Interviewer: How does a small protein grip a surface that mixes greasy side chains, polar groups and exposed backbone? Our target is a type III secretion system chaperone from Shewanella.

Its sequence is: MMRRFNLLVQELNNAYGIENMIHDEENSCWLTFNRNITVKLQYIDEGEQLTLLGIVGELPEVCNEKIALNLLHENFNWIGTGGGTLSVSPDNRKIYFGYIENIQTIDFVRLQNLLINFVGNCEKWQKYIMEMMNDGYAKVENKQSTEQFITLRG

The starting binder, a 69-residue minibinder, is: RERIDGLPEDQTLESEEPFRLAENARLRVQTFVYEEDGRRIEVELRVTTEPAPDGTPLIDLELWRRVLN

Structure prediction before any mutation:
Amino acid sequence: MMRRFNLLVQELNNAYGIENMIHDEENSCWLTFNRNITVKLQYIDEGEQLTLLGIVGELPEVCNEKIALNLLHENFNWIGTGGGTLSVSPDNRKIYFGYIENIQTIDFVRLQNLLINFVGNCEKWQKYIMEMMNDGYAKVENKQSTEQFITLRG
Amino acid sequence: RERIDGLPEDQTLESEEPFRLAENARLRVQTFVYEEDGRRIEVELRVTTEPAPDGTPLIDLELWRRVLN
């Protein structure tokens, strides 16, 4: 299955004209989309999983409890995340949007569809998080249920 | 023609060619077609790639939707 990951990445490079892919390690790579969306593609041997992890914001150095609660509310029951998850790393203050799927069902067409929709969702989360922090509390919170997030599962 | 943020749910990709090169070698275009409410919908994916100063690939994605007659 590591070979399948490598072939998928090679197809992505060929299709998108990528010549200088940055590999963090043999089982992962980093891409930046639309100037602001940094995504890590990673293969995990346990369970043969492909993971996508996007950076969508950063917590302030003094963590606001309301911000954390809003992130938890948006994760509730898949409705707000379209099948992905919002999380905060234990090792830094970055806010991530993540998705995981078994790689055996992923051909290049599926990978491309998944990646496009994942990036689009990351852009929406980035905007949501930025507005929540800049508005200083309530205004953005009450309107988030109306945003259109794309289901990631095929 | 309108810009969209993602491919529609449950749609089958119908393009058999991976990408068509535009006049600018950094621009690649791929088309997806599907049916919605008895109408044919075209989605065009436009991909532009360039290296960042540190070598990281910078990828711009644009999706444009239109109804075909």

Designer: It lays a long loop against the target's helices and pairs a strand with the target's backbone at T32 and N34. All the structures and binding effects here come from computation, with none measured. Each step is compared with the parent, the best design so far.

Interviewer: What happens with V47->L/I59->Y in the binder?

Designer: The modelled interaction gets much weaker, with no reliable pose. Binder V47 rests on target Y16, while I59, on the pairing strand, nestles against target I18, L31 and F33. Both replacements are larger, so crowding is plausible.

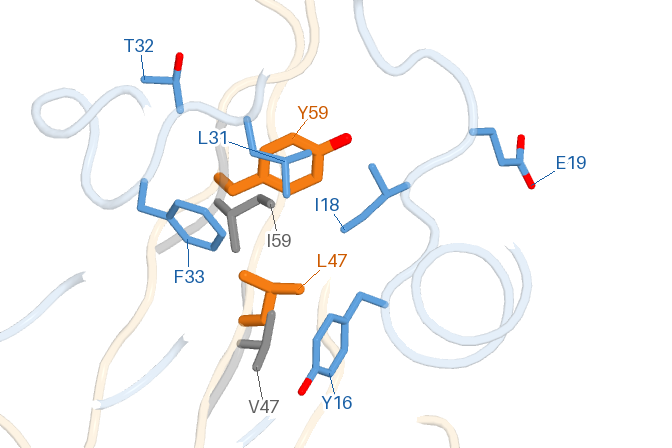
V47->L/I59->Y near target Y16, I18, L31 and F33, with old side chains gray, new ones orange and target residues blue. Here and below, any dashes link polar atoms that lie close in one sampled model; some don't hold up in repeat predictions, and the text doesn't count them.

Interviewer: And L45->G/L63->P?

Designer: Again the modelled interaction is much weaker, and the binder's placement is uncertain. Both leucines touch target I116 from neighbouring strands. Glycine removes a side chain and proline a backbone hydrogen-bond donor, so packing and the sheet itself may both suffer.

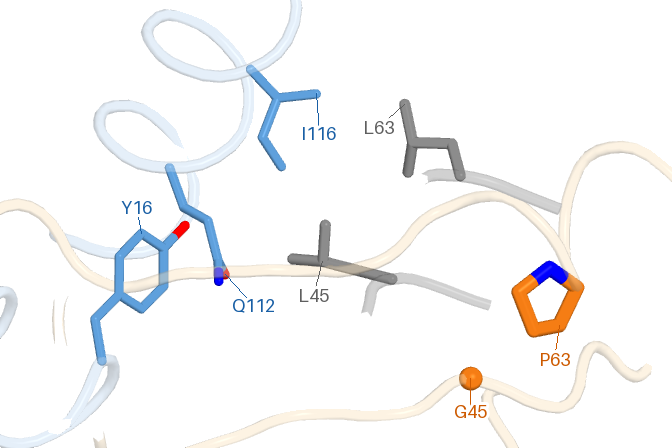
L45->G/L63->P laid onto the parent's pose, near target Y16, Q112 and I116.

Interviewer: What about F19->E/V47->T/I59->F?

Designer: That weakens the modelled interaction. Binder T47 still meets target Y16, and F59 keeps the strand pairing while also reaching Y16. But the binder's loop residue 19 lets go of target A15 and Y16. Losing that nonpolar cover may be the cost, though no mutation is isolated.

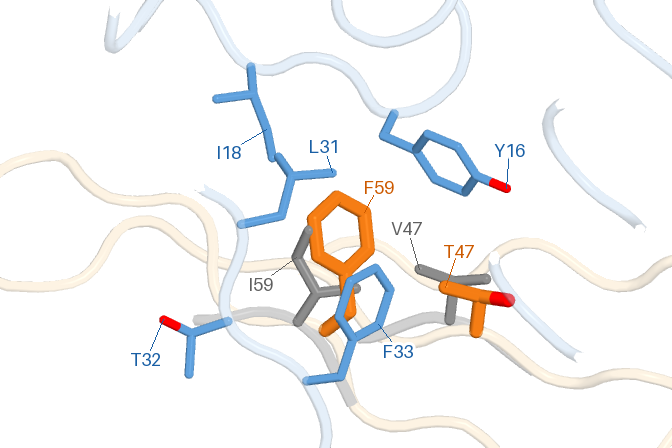
V47->T/I59->F beside target Y16, I18, L31, T32 and F33.

Interviewer: How does L7->H/I59->R fare?

Designer: The modelled interaction becomes far weaker, and no dependable pose emerges. In the parent, loop residue L7 lies against target N113 and I116. Histidine is more polar, and arginine would bring a charge into the greasy patch around target F33. Either could be responsible.

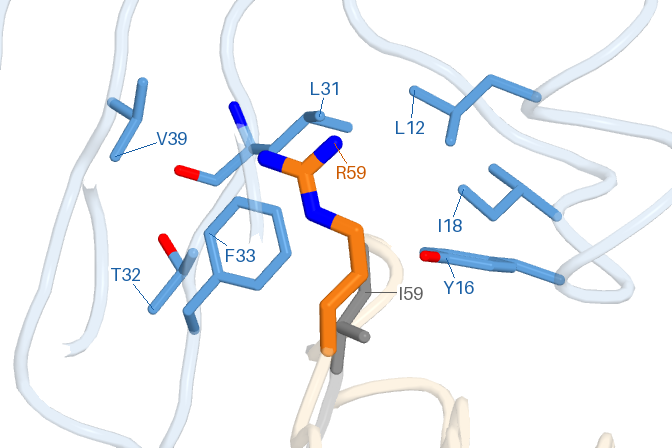
I59->R laid onto the parent's pose, near target Y16, I18, L31 and F33.

Interviewer: And Q11->V/F32->I?

Designer: The modelled interaction gets stronger, so this becomes the parent. Neither new residue steadily touches the target, and the old binder F32 only grazed target Q112. Elsewhere, binder L13 gains a backbone hydrogen bond to target N113, while E9 loses its bond to target T151. The loop may settle differently, but the contacts give no clear explanation.

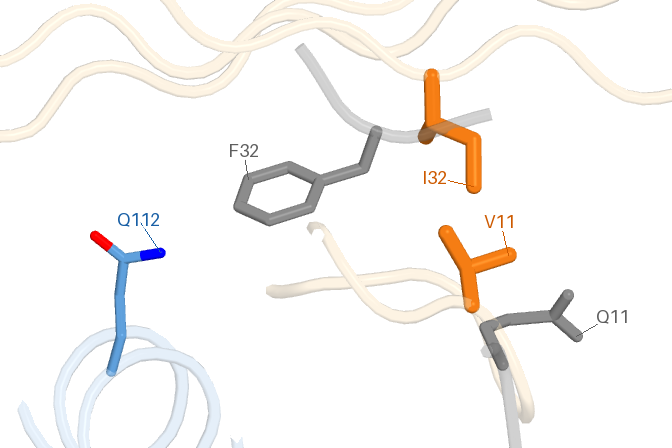
Q11->V/F32->I, with target Q112.

Interviewer: What does D5->S/L13->F do?

Designer: It strengthens the modelled interaction, and both mutations stay. Binder D5 sits near target E123, so serine removes a likely repulsion, and binder R3 now forms a salt bridge with that glutamate. Binder F13 keeps the backbone bond to target N113 and adds packing on I116. Charge relief and nonpolar contact could both contribute.

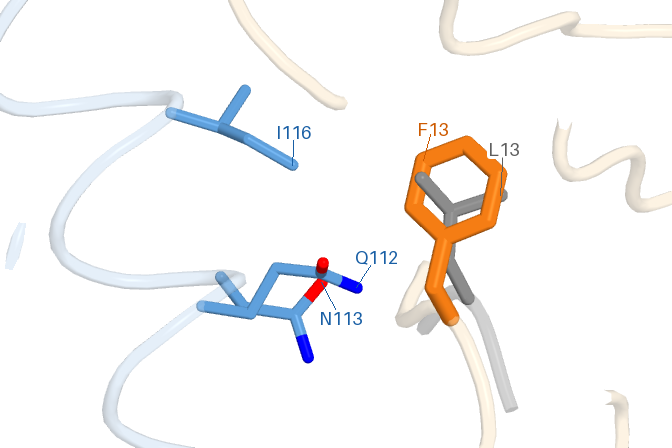
L13->F beside target Q112, N113 and I116.

Interviewer: What comes of G6->V/E16->V/F19->L?

Designer: A stronger modelled interaction, and a new parent. Binder G6 hardly reaches the target, whereas V6 lies against its N117 and G120. Binder V16 meets target F108 and V109, where glutamate made no lasting contact. The valines plausibly fill vacant surface, outweighing binder L19's lighter touch around target Y16.

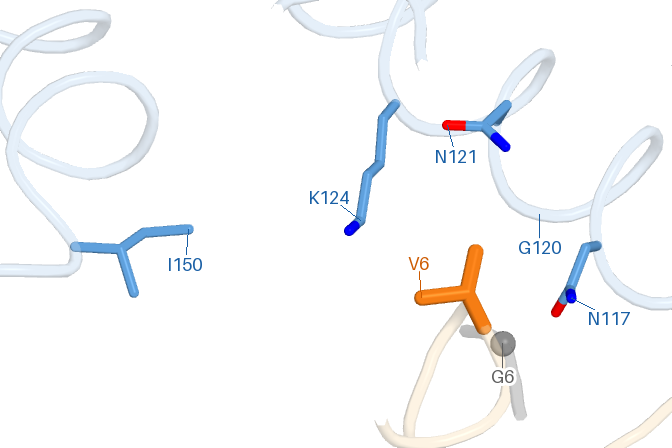
G6->V near target N117, G120, N121, K124 and I150.

Interviewer: And R28->N/P57->T/I59->F?

Designer: The modelled interaction weakens. On the binder's sheet, N28 lacks the arginine's hydrogen bond to target Q112. Binder T57 loses the proline's contact with target L31 and its backbone pairing with T32. Binder F59 touches more of the target than isoleucine does, but the added contact does not rescue this combination.

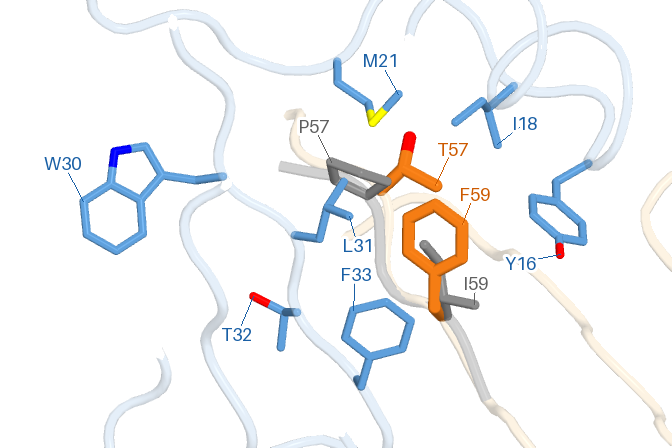
P57->T/I59->F near target Y16, I18, L31, T32 and F33.

Interviewer: How about T49->V/E50->R?

Designer: Here the modelled interaction grows stronger, and both are carried forward. On the binder's third strand, V49 keeps packing on target Y16 but gives up threonine's hydrogen bond to its backbone. Binder R50 comes near target R35, a like charge. Valine may suit the strand and the aromatic neighbour better, and binder V16 gains contact with target Q112, but the contacts leave the gain largely unexplained.

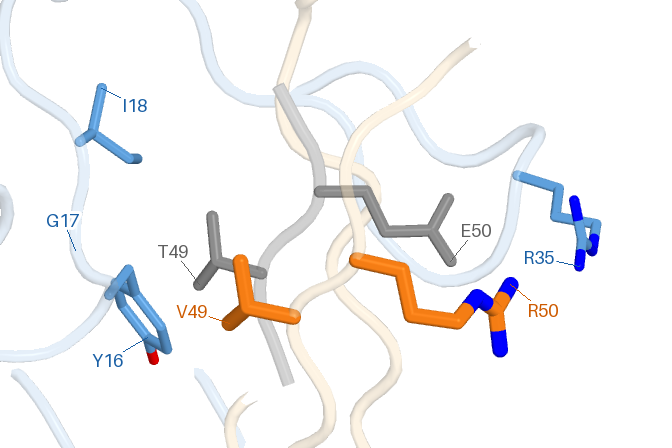
T49->V/E50->R near target Y16, G17, I18 and R35.

Interviewer: What is the effect of I4->V/P8->H?

Designer: A much weaker modelled interaction. Binder position 4 has no stable target contact before or after, and position 8 just brushes target I150 either way. The contacts do not account for the drop. Perhaps proline's rigidity helps shape the loop.

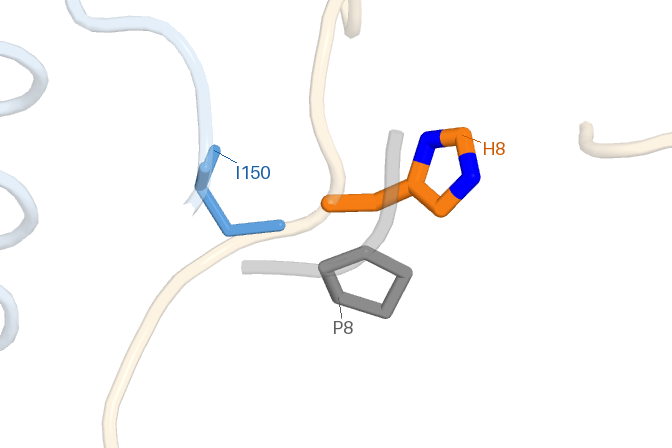
P8->H beside target I150.

Interviewer: And T12->S/I41->V?

Designer: The modelled interaction is essentially unchanged, and the parent stays. Binder S12 rests on target N113 as threonine does, and strand position 41 makes no steady contact. Each loses a methyl group that seems dispensable.

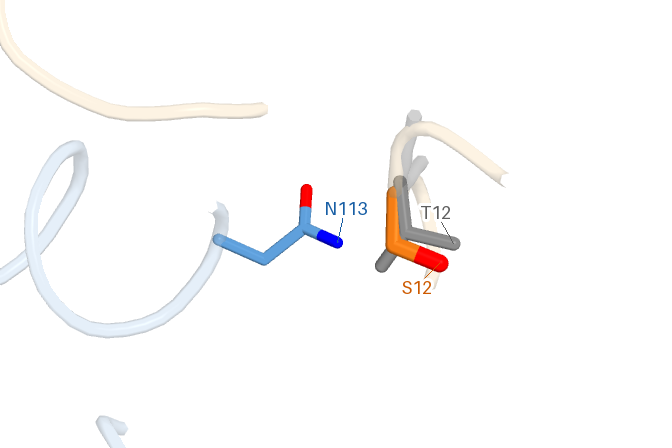
T12->S beside target N113.

Interviewer: What about E9->A/E17->G?

Designer: The modelled interaction gets far weaker, and the pose shifts. Binder E9 only skims target I150, whereas A9 meets T151, and binder position 17 has no steady contact in either form. However, binder R3 loses its salt bridge and S5 leaves target G120 and K124. A more flexible loop might explain the movement.

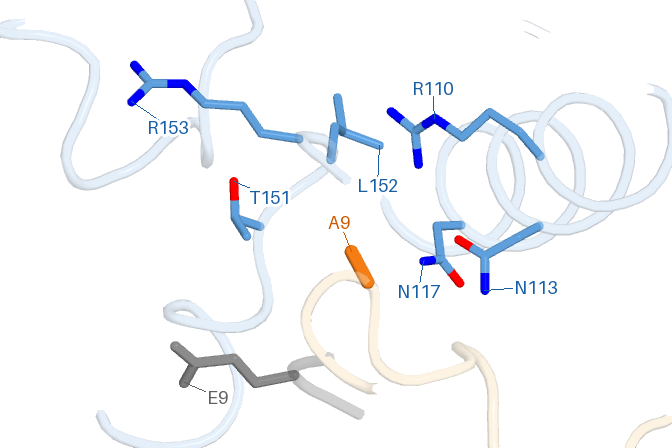
E9->A with the parent laid onto the new pose, near target N113, N117 and T151.

Interviewer: How does S5->E/V6->A turn out?

Designer: The modelled interaction is weaker. Binder E5 makes a salt bridge with target K127 but puts negative charge back beside E123. Binder A6 keeps target I150 while losing N117 and G120. Repulsion and lost packing may together outweigh the new bridge.

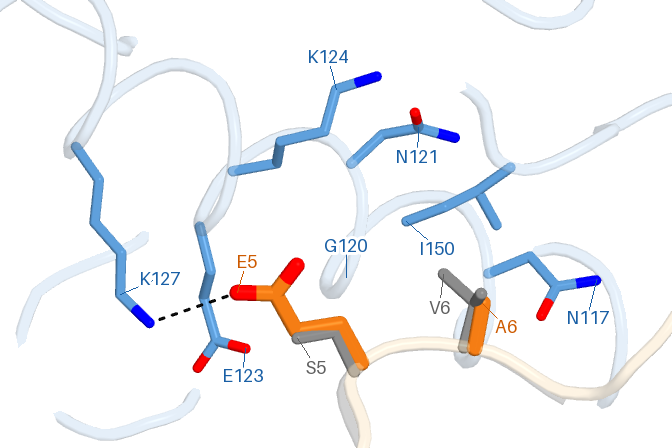
S5->E/V6->A near target N117, G120, E123, K127 and I150.

Interviewer: And V6->E/T12->D?

Designer: This too weakens the modelled interaction. Binder E6 hydrogen-bonds to target N121 but gives up G120 and I150, while D12 still touches target N113. As with alanine, the result fits a preference for valine's branched, nonpolar shape at position 6, although the aspartate could share the blame.

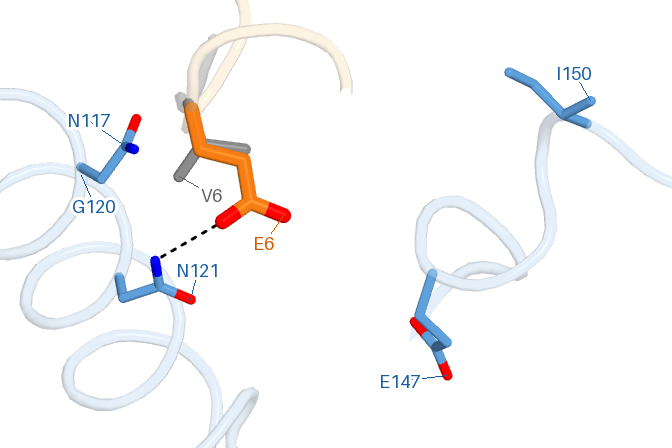
V6->E near target N117, G120, N121, E147 and I150.

Interviewer: What happens with R3->Y/L7->F?

Designer: The modelled interaction weakens sharply, leaving no trustworthy pose. Tyrosine cannot replace binder R3's salt bridge to target E123. Binder L7 fits against target I116 and N117, with a backbone bond to the latter, and a ring may sit poorly there, as histidine's might have.

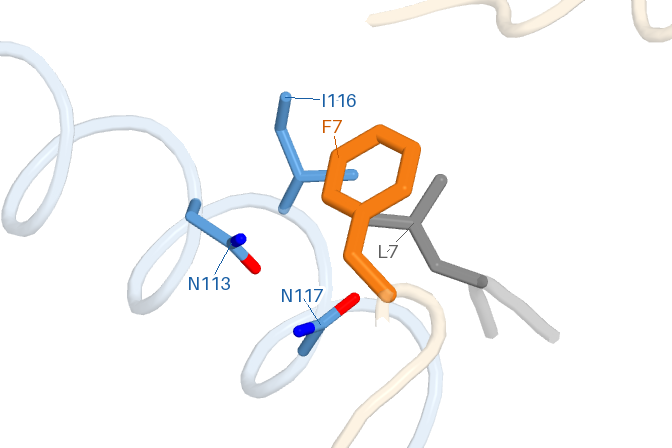
L7->F near target N113, I116 and N117.

Interviewer: And L45->K/I59->S?

Designer: The outcome is a far weaker modelled interaction, with no clear placement. Lysine puts a charge where binder L45 meets target I116. Serine is small and polar where binder I59 covers target Y16 and F33. Both probably disrupt hydrophobic packing.

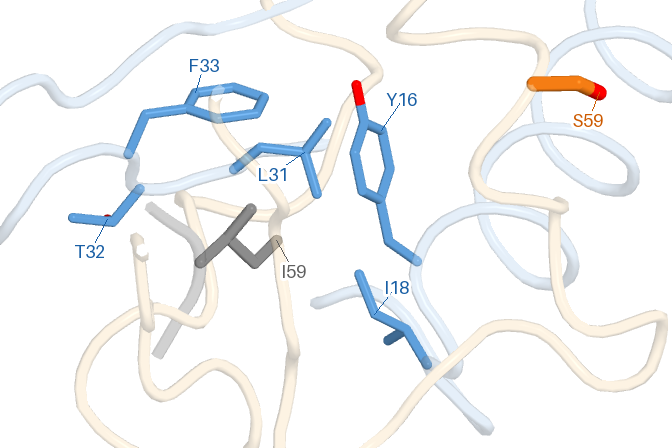
I59->S laid onto the parent's pose, near target Y16, I18, L31 and F33.

Interviewer: What does L45->F/V49->M give?

Designer: A much weaker modelled interaction, without a credible pose. The parent's L45 and V49 lie against target I116 and Y16 respectively. Both replacements are nonpolar but bigger, suggesting that shape matters as well as greasiness.

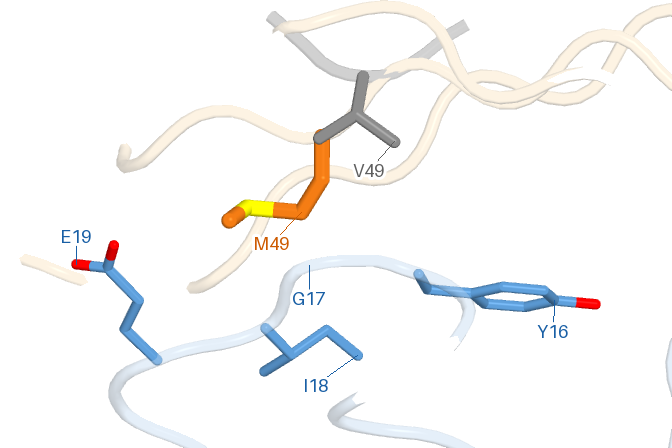
V49->M near target Y16, G17, I18 and E19.

Interviewer: Which design comes out best overall?

Designer: The one carrying D5->S/G6->V/Q11->V/L13->F/E16->V/F19->L/F32->I/T49->V/E50->R. Its modelled interaction is much stronger than the starting design's, and its interface is confidently predicted.

Its sequence is: RERISVLPEDVTFESVEPLRLAENARLRVQTIVYEEDGRRIEVELRVTVRPAPDGTPLIDLELWRRVLN

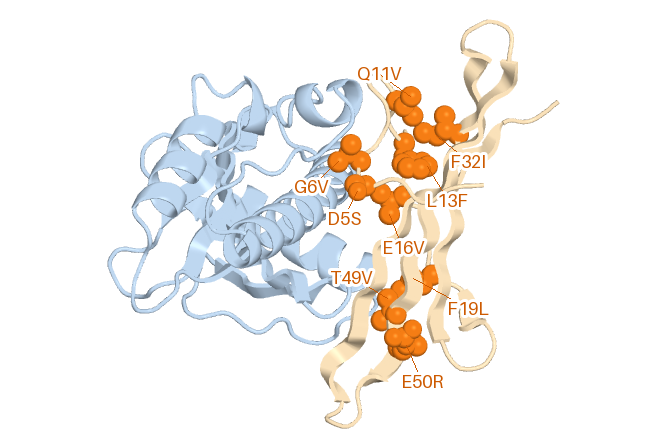
The final complex, with the target pale blue, the binder pale orange and side chains that differ from the start as orange spheres.

Interviewer: So what does this target want from a binder?

Designer: The predictions favor closely fitted nonpolar side chains. Binder L7, F13, L45 and L63 gather around target I116. Binder L19, V47, V49 and I59 surround target Y16, with I59 and L61 also covering F33 and making backbone bonds to N34. Binder V6 lies by target G120, and binder V16 by F108 and V109.

Around that core, they favor binder R3 paired with target E123, a small neutral residue at binder position 5, and R28 bonded to target Q112.

They argue against acids at binder positions 5 and 6, and against charged, much smaller or bulkier replacements at 7, 45 and 59. Binder P8, E9 and E17 are also best left alone, despite their scant contact. Since mutations come in groups, each of these preferences remains an inference.